Interviewer: The target is a putative adenylate kinase from a Thermoprotei archaeon: MSSKNSKVNRIIITGTPGVGKTSVSKKVASILNAKYVNLAEFVKSNKLFLEYDNELNSYIIDEEKTRKTLRRLLREYSRVVVDTHILTVFDPNAVDLAIVLRLNPKILLKRLKERNYSLSKIKVNIQAEMLGVCLSEAVEIFGLDKVAEVDTTARNLEEVVREVLNAIDHPNKYRPGKVDWSQLIYDDELMKYLV

The starting nanobody, numbered sequentially, is: QVQLVESGGGLVQPGGSLRLSCAASRSLLGHMEYGWYRQAPGKERESVASHLPLGSAEYADSVKGRFTISRDNAKNTVYLQMNSLKPEDTAVYYCTTFNFSYQQTSWGQGTQVTVSS

A model of the two together, with the target as the first chain:
């Protein structure tokens, strides 16, 4: 179902790499008849980078130029869904809601191994999800009132999309602070990535 | 992004101590890993010390027991305490942080440490 909350038109969907934000964002944008933006593609196609870094196999983003261009984009379309884990390039006043997808770190671990990530990169991402780094950054940049938290654990794509649409309509029902992985610090499998 | 500026390097006798500091130009919120690398003349850059928020710091074998990495979040500063310095520790030392959002390491410009008798 389409979202009925006409106040929420500038939407960011974010989360730790591997949580599935791209699939969710594309489907949500389709349902809302919104402009879908993948930030990495946006930076590339609008030449919003300073240089290409061969070691990272990625572009080094021009933050100032990107912020200005994103501000313009967010005003041009009636509704926009931006898929990204980079949040510092946004003008906080130009965003209505940032939705942070969360995923149980044990499930995330399996997905990161499938991505052929190095041990050090897996450690960083597992600890980031356990500590809620993406959530904390979203709250720091956008404020508590503009952030929704959606747990994707044990949900298929359609179920997650439904939760995200509900968060757009009723963001107060998805206030940050309901997902806590702290007990998993004692998990035998995850401990290999915490030391 | 964040700018990192190292200080505290210099000339020291074998067996001496130095404390390196790395000041960040803005909050390190969202920066997960912090560390120190070094590069001696004619050698490749190597990791010296690193620390993630959960768990213990990791050290190169050549510095274990002599060097200690730490962080003061209130001051946005990373430290490397270097004790029992040896001539082989002579190098340019670089501070690093890992920006989680960008999935990228930020590097300082480096500070020279010279250990000679």
């Amino acid at each position: 179902m389409s979202s009925k909350n006409s106040k929420v038109n500038r939407i960011i969907i974010t989360g730790t790499p591997g949580v599935g934000k791209t699939s969710v964002s594309k489907k949500v944008a389709s349902i809302l008849n919104a402009k879908y933006v993948n930030l990495a593609e946006f930076v590339k196609s609008n030449k919003l980078f300073l240089e290409y870094d061969n070691e990272l196999n990625s572009y080094i983003i021009d933050e100032e130029k990107t912020r200005k261009t994103l501000r313009r984009l967010l005003r041009e379309y009636s509704r926009v869904v931006v898929d990204t884990h980079i949040l510092t390039v946004f003008d906080p006043n130009a965003v209505d809601l940032a939705i942070v997808l969360r995923l149980n770190p044990k499930i995330l671990l399996k997905r990161l191994k499938e991505r052929n990530y190095s041990l050090s990169k897996i450690k960083v991402n597992i600890q980031a999800e356990m500590l809620g780094v993406c959530l904390s950054e979203a709250v720091e940049i956008f404020g508590l009132d503009k952030v929704a938290e959606v747990d994707t654990t044990a949900r298929n794509l359609e179920e997650v999309v439904r939760e995200v649409l509900n968060a757009i309509d009723h963001p107060n029902k998805y206030r940050p602070g309901k997902v806590d992985w702290s007990q998993l610090i004692y998990d035998d499998e995850l401990m290999k990535y915490l030391v | 992004q964040v700018q990192l500026v190292e200080s505290g390097g210099g000339l020291v006798q074998p067996g001496g101590s130095l404390r390196l500091s790395c000041a960040a130009s803005r909050s390190l919120l969202g920066h997960m890993e912090y560390g120190w690398y070094r590069q001696a003349p004619g050698k490749e850059r190597e990791s010296v010390a690193s620390h993630l928020p959960l768990g213990s710091a990791e050290y190169a074998d050549s510095v274990k027991g002599r060097f200690t990495i730490s962080r003061d979040n209130a001051k946005n500063t990373v430290y490397l305490q270097m004790n029992s310095l040896k001539p082989e520790d002579t190098a340019v030392y670089y501070c690093t942080t890992f920006n989680f959002s960008y999935q990228q390491t930020s590097w300082g410009q480096g500070t020279q440490v010279t250990v000679s008798s």

Designer: All structures and outcomes here are computed predictions, not measurements.

Interviewer: The first step is Leu52→Ala, Glu58→Gly and Tyr102→Pro. What do the original residues touch?

Designer: In CDR2, Leu52 rests against target Lys123 and Gln127, and Glu58 forms a salt bridge with Lys123. CDR3's Tyr102 contacts target Ile61 and Ile86 and hydrogen-bonds to Glu63 and Thr88. Predicted affinity falls sharply, and no reliable pose emerges. Shrinking all these side chains probably removes too much support.

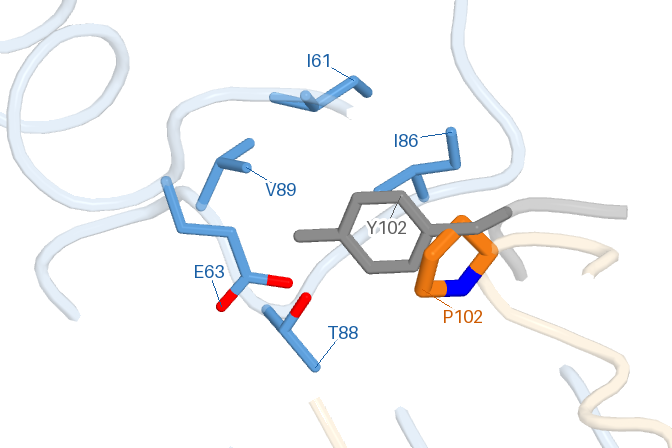
Tyr102→Pro near target Ile61, Glu63 and Thr88, with the old side chain gray, the new one orange and target residues blue. These views use one predicted model apiece and draw its polar contacts as dashes; some don't hold up in repeat predictions, and the text doesn't count them.

Interviewer: From the starting design again, what about Leu29→Phe, Ser101→Asp and Tyr102→His?

Designer: CDR1's Leu29 touches target Glu140, while Ser101 hydrogen-bonds to target His85 and Glu137. This is expected to be a weaker binder. Phe29 finds no lasting contact, His102 keeps only Ile61, and Asp101 puts a negative charge beside Glu137, which likely repels it.

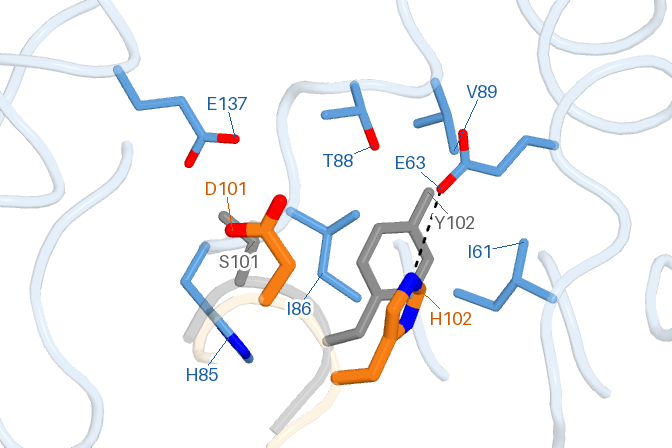
Tyr102→His and Ser101→Asp near target Glu63, His85 and Glu137.

Interviewer: And Leu52→His, Phe100→Leu and Tyr102→Phe?

Designer: Besides the Leu52 and Tyr102 contacts, this affects Phe100, nestled among target Thr16, Pro17, Val124, Asn125, Ala128, Val133 and Cys134. Predicted affinity drops steeply, leaving the pose uncertain. Phenylalanine lacks tyrosine's hydrogen-bonding hydroxyl, which may matter, but the changes can't be separated.

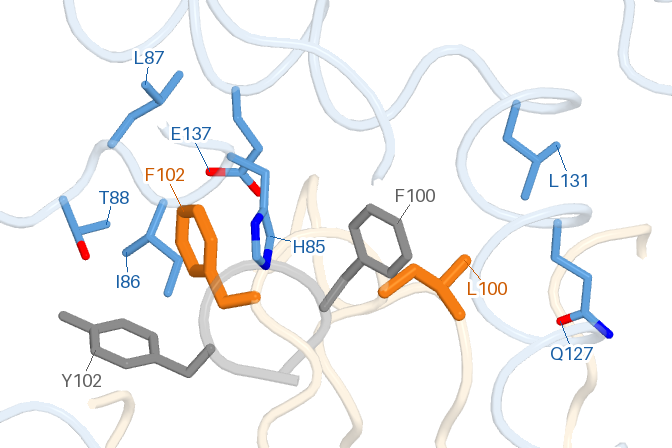
Phe100→Leu and Tyr102→Phe with target His85, Ile86 and Thr88.

Interviewer: What happens with Met32→Ile and Gln104→Tyr?

Designer: CDR1's Met32 spans target Val124, Gln127, Ala128 and Val133, whereas Gln104 only grazes the target's 58–60 stretch. Predicted affinity falls. Ile32 retains just Ala128, and Tyr104 brushes target Leu56. A side chain that branches near the backbone may lack methionine's reach.

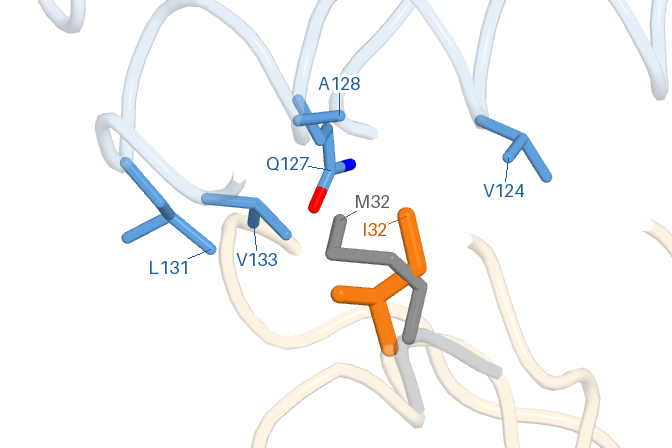
Met32→Ile beside target Val124, Ala128 and Val133.

Interviewer: Next come Arg26→Asn, Leu52→Phe and Pro53→Leu.

Designer: Arg26 skims target Glu63, Leu52 lies on Lys123 and Gln127, and Pro53 on Leu131. A weaker binder is expected. Phe52 adds target Ser120 and Val124 and Leu53 keeps Leu131, but Asn26 makes no stable contact and binder Leu54 loses target Leu194. The bulkier residues may displace CDR2.

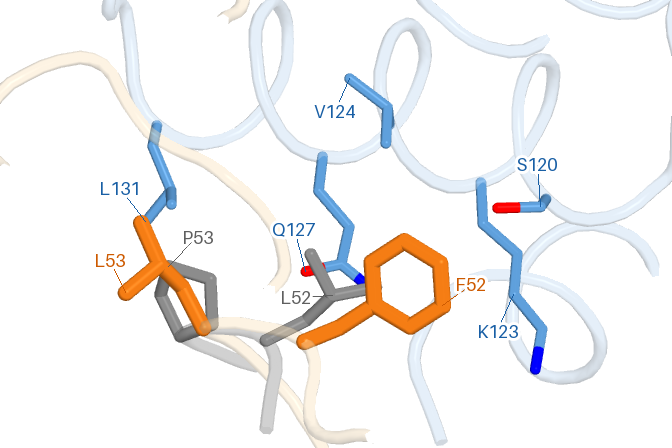
Leu52→Phe and Pro53→Leu near target Lys123, Gln127 and Leu131.

Interviewer: How about Leu52→Glu with Leu54→Val?

Designer: Leu52 borders target Lys123. Leu54 sits against target Gln127, Leu131 and Leu194, its backbone hydrogen-bonding to Gln127. Predicted affinity falls a long way, with no trustworthy pose. Glutamate could in principle pair with lysine, but losing both leucines' nonpolar surface probably costs more.

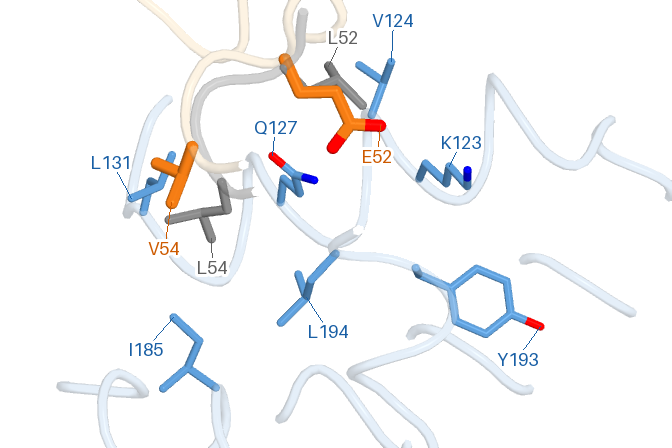
Leu54→Val and Leu52→Glu, overlaid on the earlier pose, near target Lys123, Leu131 and Leu194.

Interviewer: And Pro53→Thr with Tyr102→Ala?

Designer: Pro53 touches target Leu131, and Tyr102 bonds to Glu63 and Thr88. Predicted affinity declines. Thr53 still meets Leu131, but Ala102 hardly reaches the target, and binder Ser101 loses its backbone bond to His85. The missing tyrosine is the likelier cause.

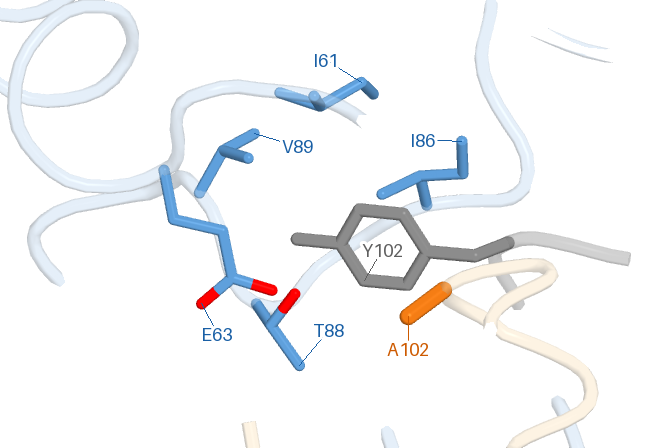
Tyr102→Ala near target Glu63, Ile86 and Thr88.

Interviewer: What about Met32→Leu, Leu52→Phe and Phe100→Leu?

Designer: All of these residues touch the target's 123–128 helical stretch. Predicted affinity is essentially unchanged, so the starting sequence remains the working design. Leu32 keeps target Val124, Ala128 and Val133, while Leu100 holds only the latter two. New contacts from binder Phe52 and Glu33 to target Ser120 and Val124 may compensate.

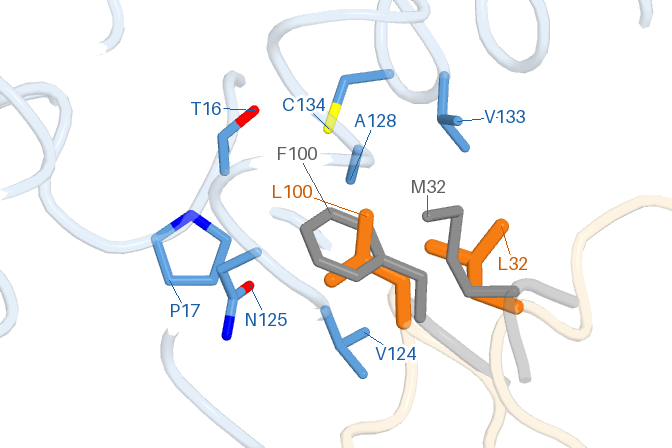
Phe100→Leu and Met32→Leu among target Val124, Ala128 and Val133.

Interviewer: Then Gly30→Ser and Gly55→Ser?

Designer: Gly30 grazes target Val133, and Gly55 makes a backbone-to-backbone hydrogen bond with target Leu194. Predicted affinity rises, and both changes enter the working design. Ser55 bonds to Gln127 as well as Leu194's backbone, while Ser30 stays marginal. The added bond plausibly helps, and replacing glycines may also stiffen the loops.

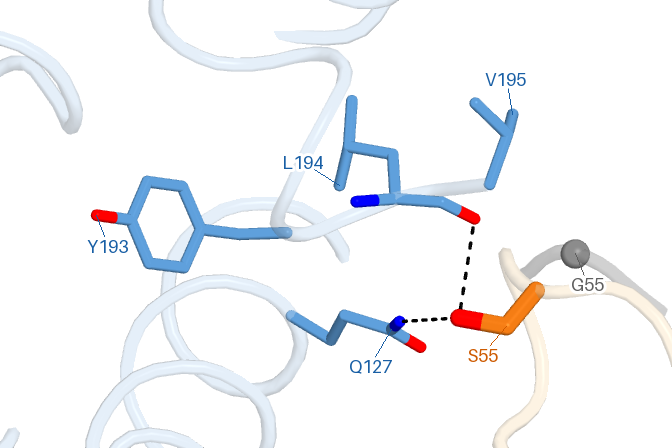
Gly55→Ser beside target Gln127 and Leu194.

Interviewer: On that background, what do Leu52→Trp and Ser101→Asp do?

Designer: Leu52 now covers target Lys123, Val124 and Gln127, and Ser101 bonds to His85 and Glu137. The variant is expected to be a weaker binder. Trp52 shifts to target Leu131, and Asp101 again faces Glu137. The bonds from binder Ser55 to Gln127 and from Tyr102 to Thr88 disappear, suggesting that bulk and repulsion unsettle both loops.

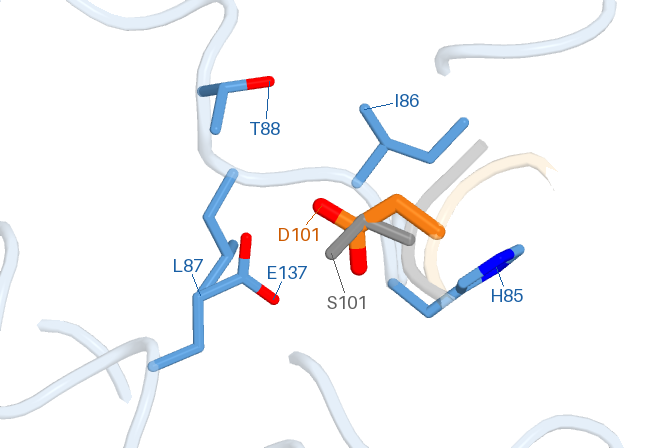
Ser101→Asp near target His85 and Glu137.

Interviewer: And Leu29→Ile with Phe98→Trp?

Designer: Leu29 by now only brushes target Glu140, and Phe98 leans on Val124. This is expected to be a stronger binder, and it becomes the working design. Ile29 settles against target Ser136, Trp98 keeps Val124, and binder Arg26 gains target Thr88. A closer fit at either changed position could be responsible.

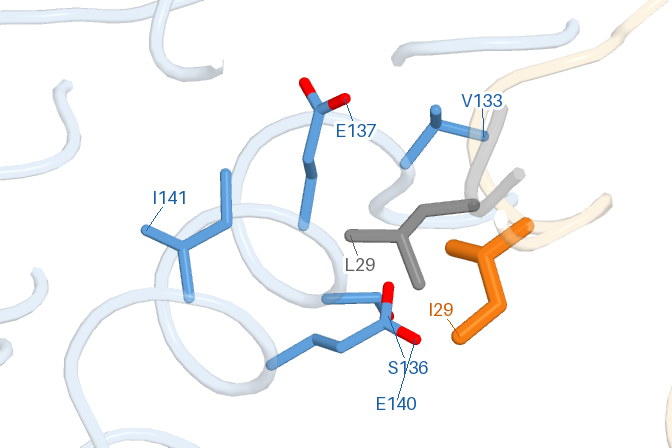
Leu29→Ile near target Ser136 and Glu140.

Interviewer: What follows from Met32→Gln and Leu54→Thr?

Designer: Met32 covers the patch around target Ala128, and Leu54 touches Gln127, Met130, Leu131 and Leu194. Predicted affinity plunges, and the binder has no dependable placement. Polar side chains probably suit these largely hydrophobic surfaces poorly.

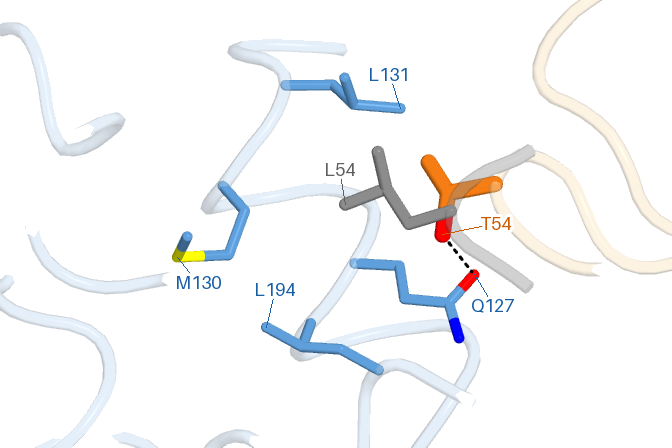
Leu54→Thr near target Met130, Leu131 and Leu194.

Interviewer: How about Met32→Asp, Ser55→Leu and Phe100→Tyr?

Designer: Met32 and Phe100 share target Ala128 and Val133, while Ser55 bonds to Gln127 and Leu194 and touches Val195. A far weaker binder is expected, without a credible pose. Burying a charge at 32 is likely costly, and Leu55 has no hydroxyl to bond with. Tyr100's own effect is unknown.

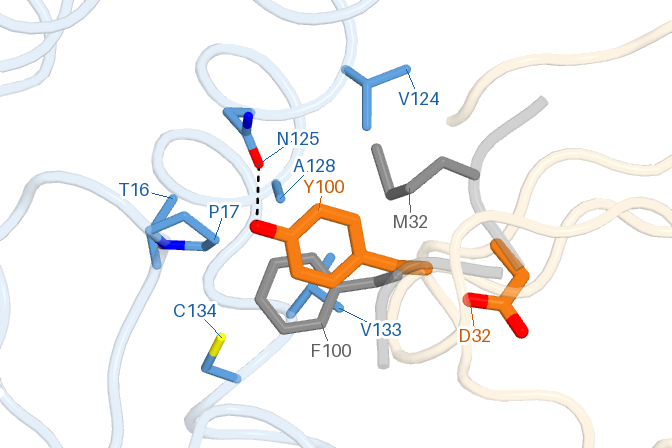
Phe100→Tyr and Met32→Asp among target Pro17, Ala128 and Val133.

Interviewer: And Met32→Val with Ser101→Ile?

Designer: Met32 reaches from target Val124 to Val133, and Ser101 bonds to His85 and Glu137. Predicted affinity falls heavily. Val32 gives up Gln127 and Val133. Ile101 keeps the backbone bond to His85 and touches target Ile86, but loses Glu137. Shorter reach at 32 and crowding at 101 may both contribute.

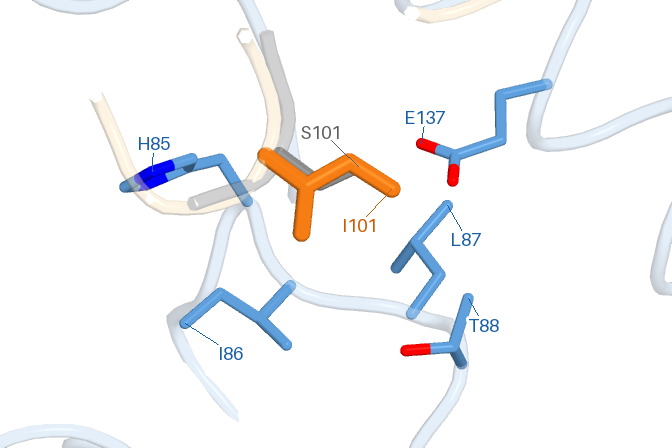
Ser101→Ile near target His85, Ile86 and Glu137.

Interviewer: What about Ser27→Gly and Leu54→Pro?

Designer: Ser27 hydrogen-bonds to target Glu140, and Leu54 has its hydrophobic contacts and backbone bond to Gln127. Predicted affinity drops drastically, and the pose is unresolved. Glycine removes the hydroxyl, while proline, with less reach and no backbone NH, probably distorts CDR2.

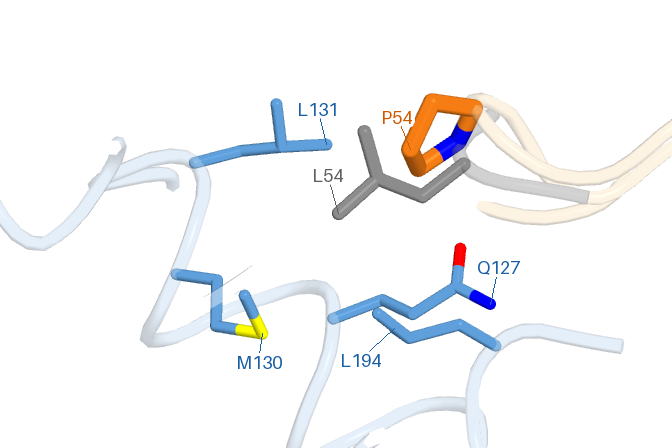
Leu54→Pro, overlaid on the earlier pose, near target Gln127, Leu131 and Leu194.

Interviewer: Next are Pro53→Val, Phe100→Trp and Gln103→Glu.

Designer: Pro53 touches target Leu131, and Phe100 lies among Thr16, Pro17, Ala128, Val133 and Cys134. Gln103 contacts target Pro17 and His85 and bonds to Asn125. Predicted affinity rises, so the working design takes all these changes. Val53 keeps Leu131. Trp100 adds His85 and Val124 and takes over the Asn125 bond, while Glu103 merely grazes target Lys121. The larger ring may fill the pocket better, offsetting the loss of binder Ser101's bond to Glu137.

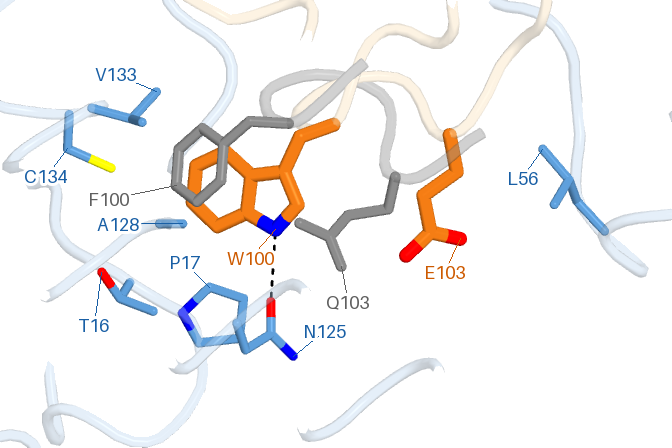
Phe100→Trp and Gln103→Glu near target Pro17, Asn125 and Val133.

Interviewer: And Glu33→Ile, Tyr34→Thr and Asn99→Asp?

Designer: None of the old residues touches the target consistently. A stronger binder is expected, and these changes are kept. The replacements make no steady contact either, and binder Met32 loses target Val133, so the contacts don't explain the gain.

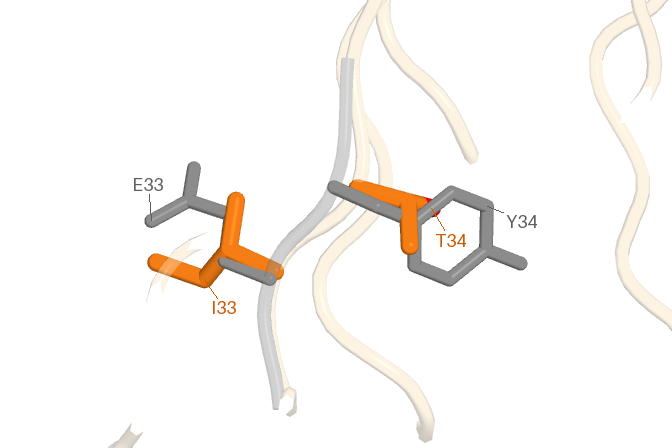
Glu33→Ile and Tyr34→Thr, with no target residue close enough to be drawn.

Interviewer: Which design is best overall?

Designer: That last one, which has a confidently modelled interface and is expected to be a much stronger binder than the start: QVQLVESGGGLVQPGGSLRLSCAASRSLISHMITGWYRQAPGKERESVASHLVLSSAEYADSVKGRFTISRDNAKNTVYLQMNSLKPEDTAVYYCTTWDWSYEQTSWGQGTQVTVSS

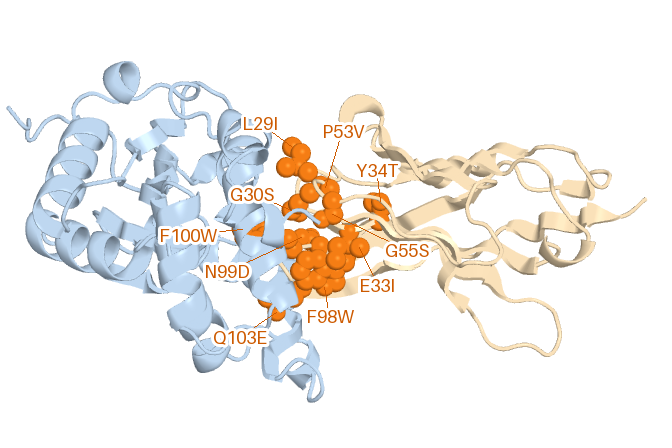
The final complex, with the target pale blue, the binder pale orange and side chains that differ from the start as orange spheres.

Interviewer: What does this target want from a binder?

Designer: The predictions favor hydrophobic cover for the target surface from Val124 to Cys134. That means a large aromatic at binder position 100, ideally able to bond to target Asn125, with tryptophan at 98 and methionine, or perhaps leucine, at 32. In CDR2 they favor leucines at 52 and 54, and Val53 against target Leu131.

Around that core, they favor hydrogen bonds: binder Ser55 to target Gln127 and the Leu194–Val195 backbone, Ser101's backbone to His85, and Tyr102 to Glu63 and Thr88. In CDR1, Ser27, Ile29 and Ser30 meet the target's acidic 136–140 stretch, and Arg26 pairs with target Glu63.

They argue against polar or beta-branched residues at binder position 32, replacing Leu54 or Tyr102, and a negative charge at 101 beside target Glu137. Because the changes came in groups, each preference remains an inference.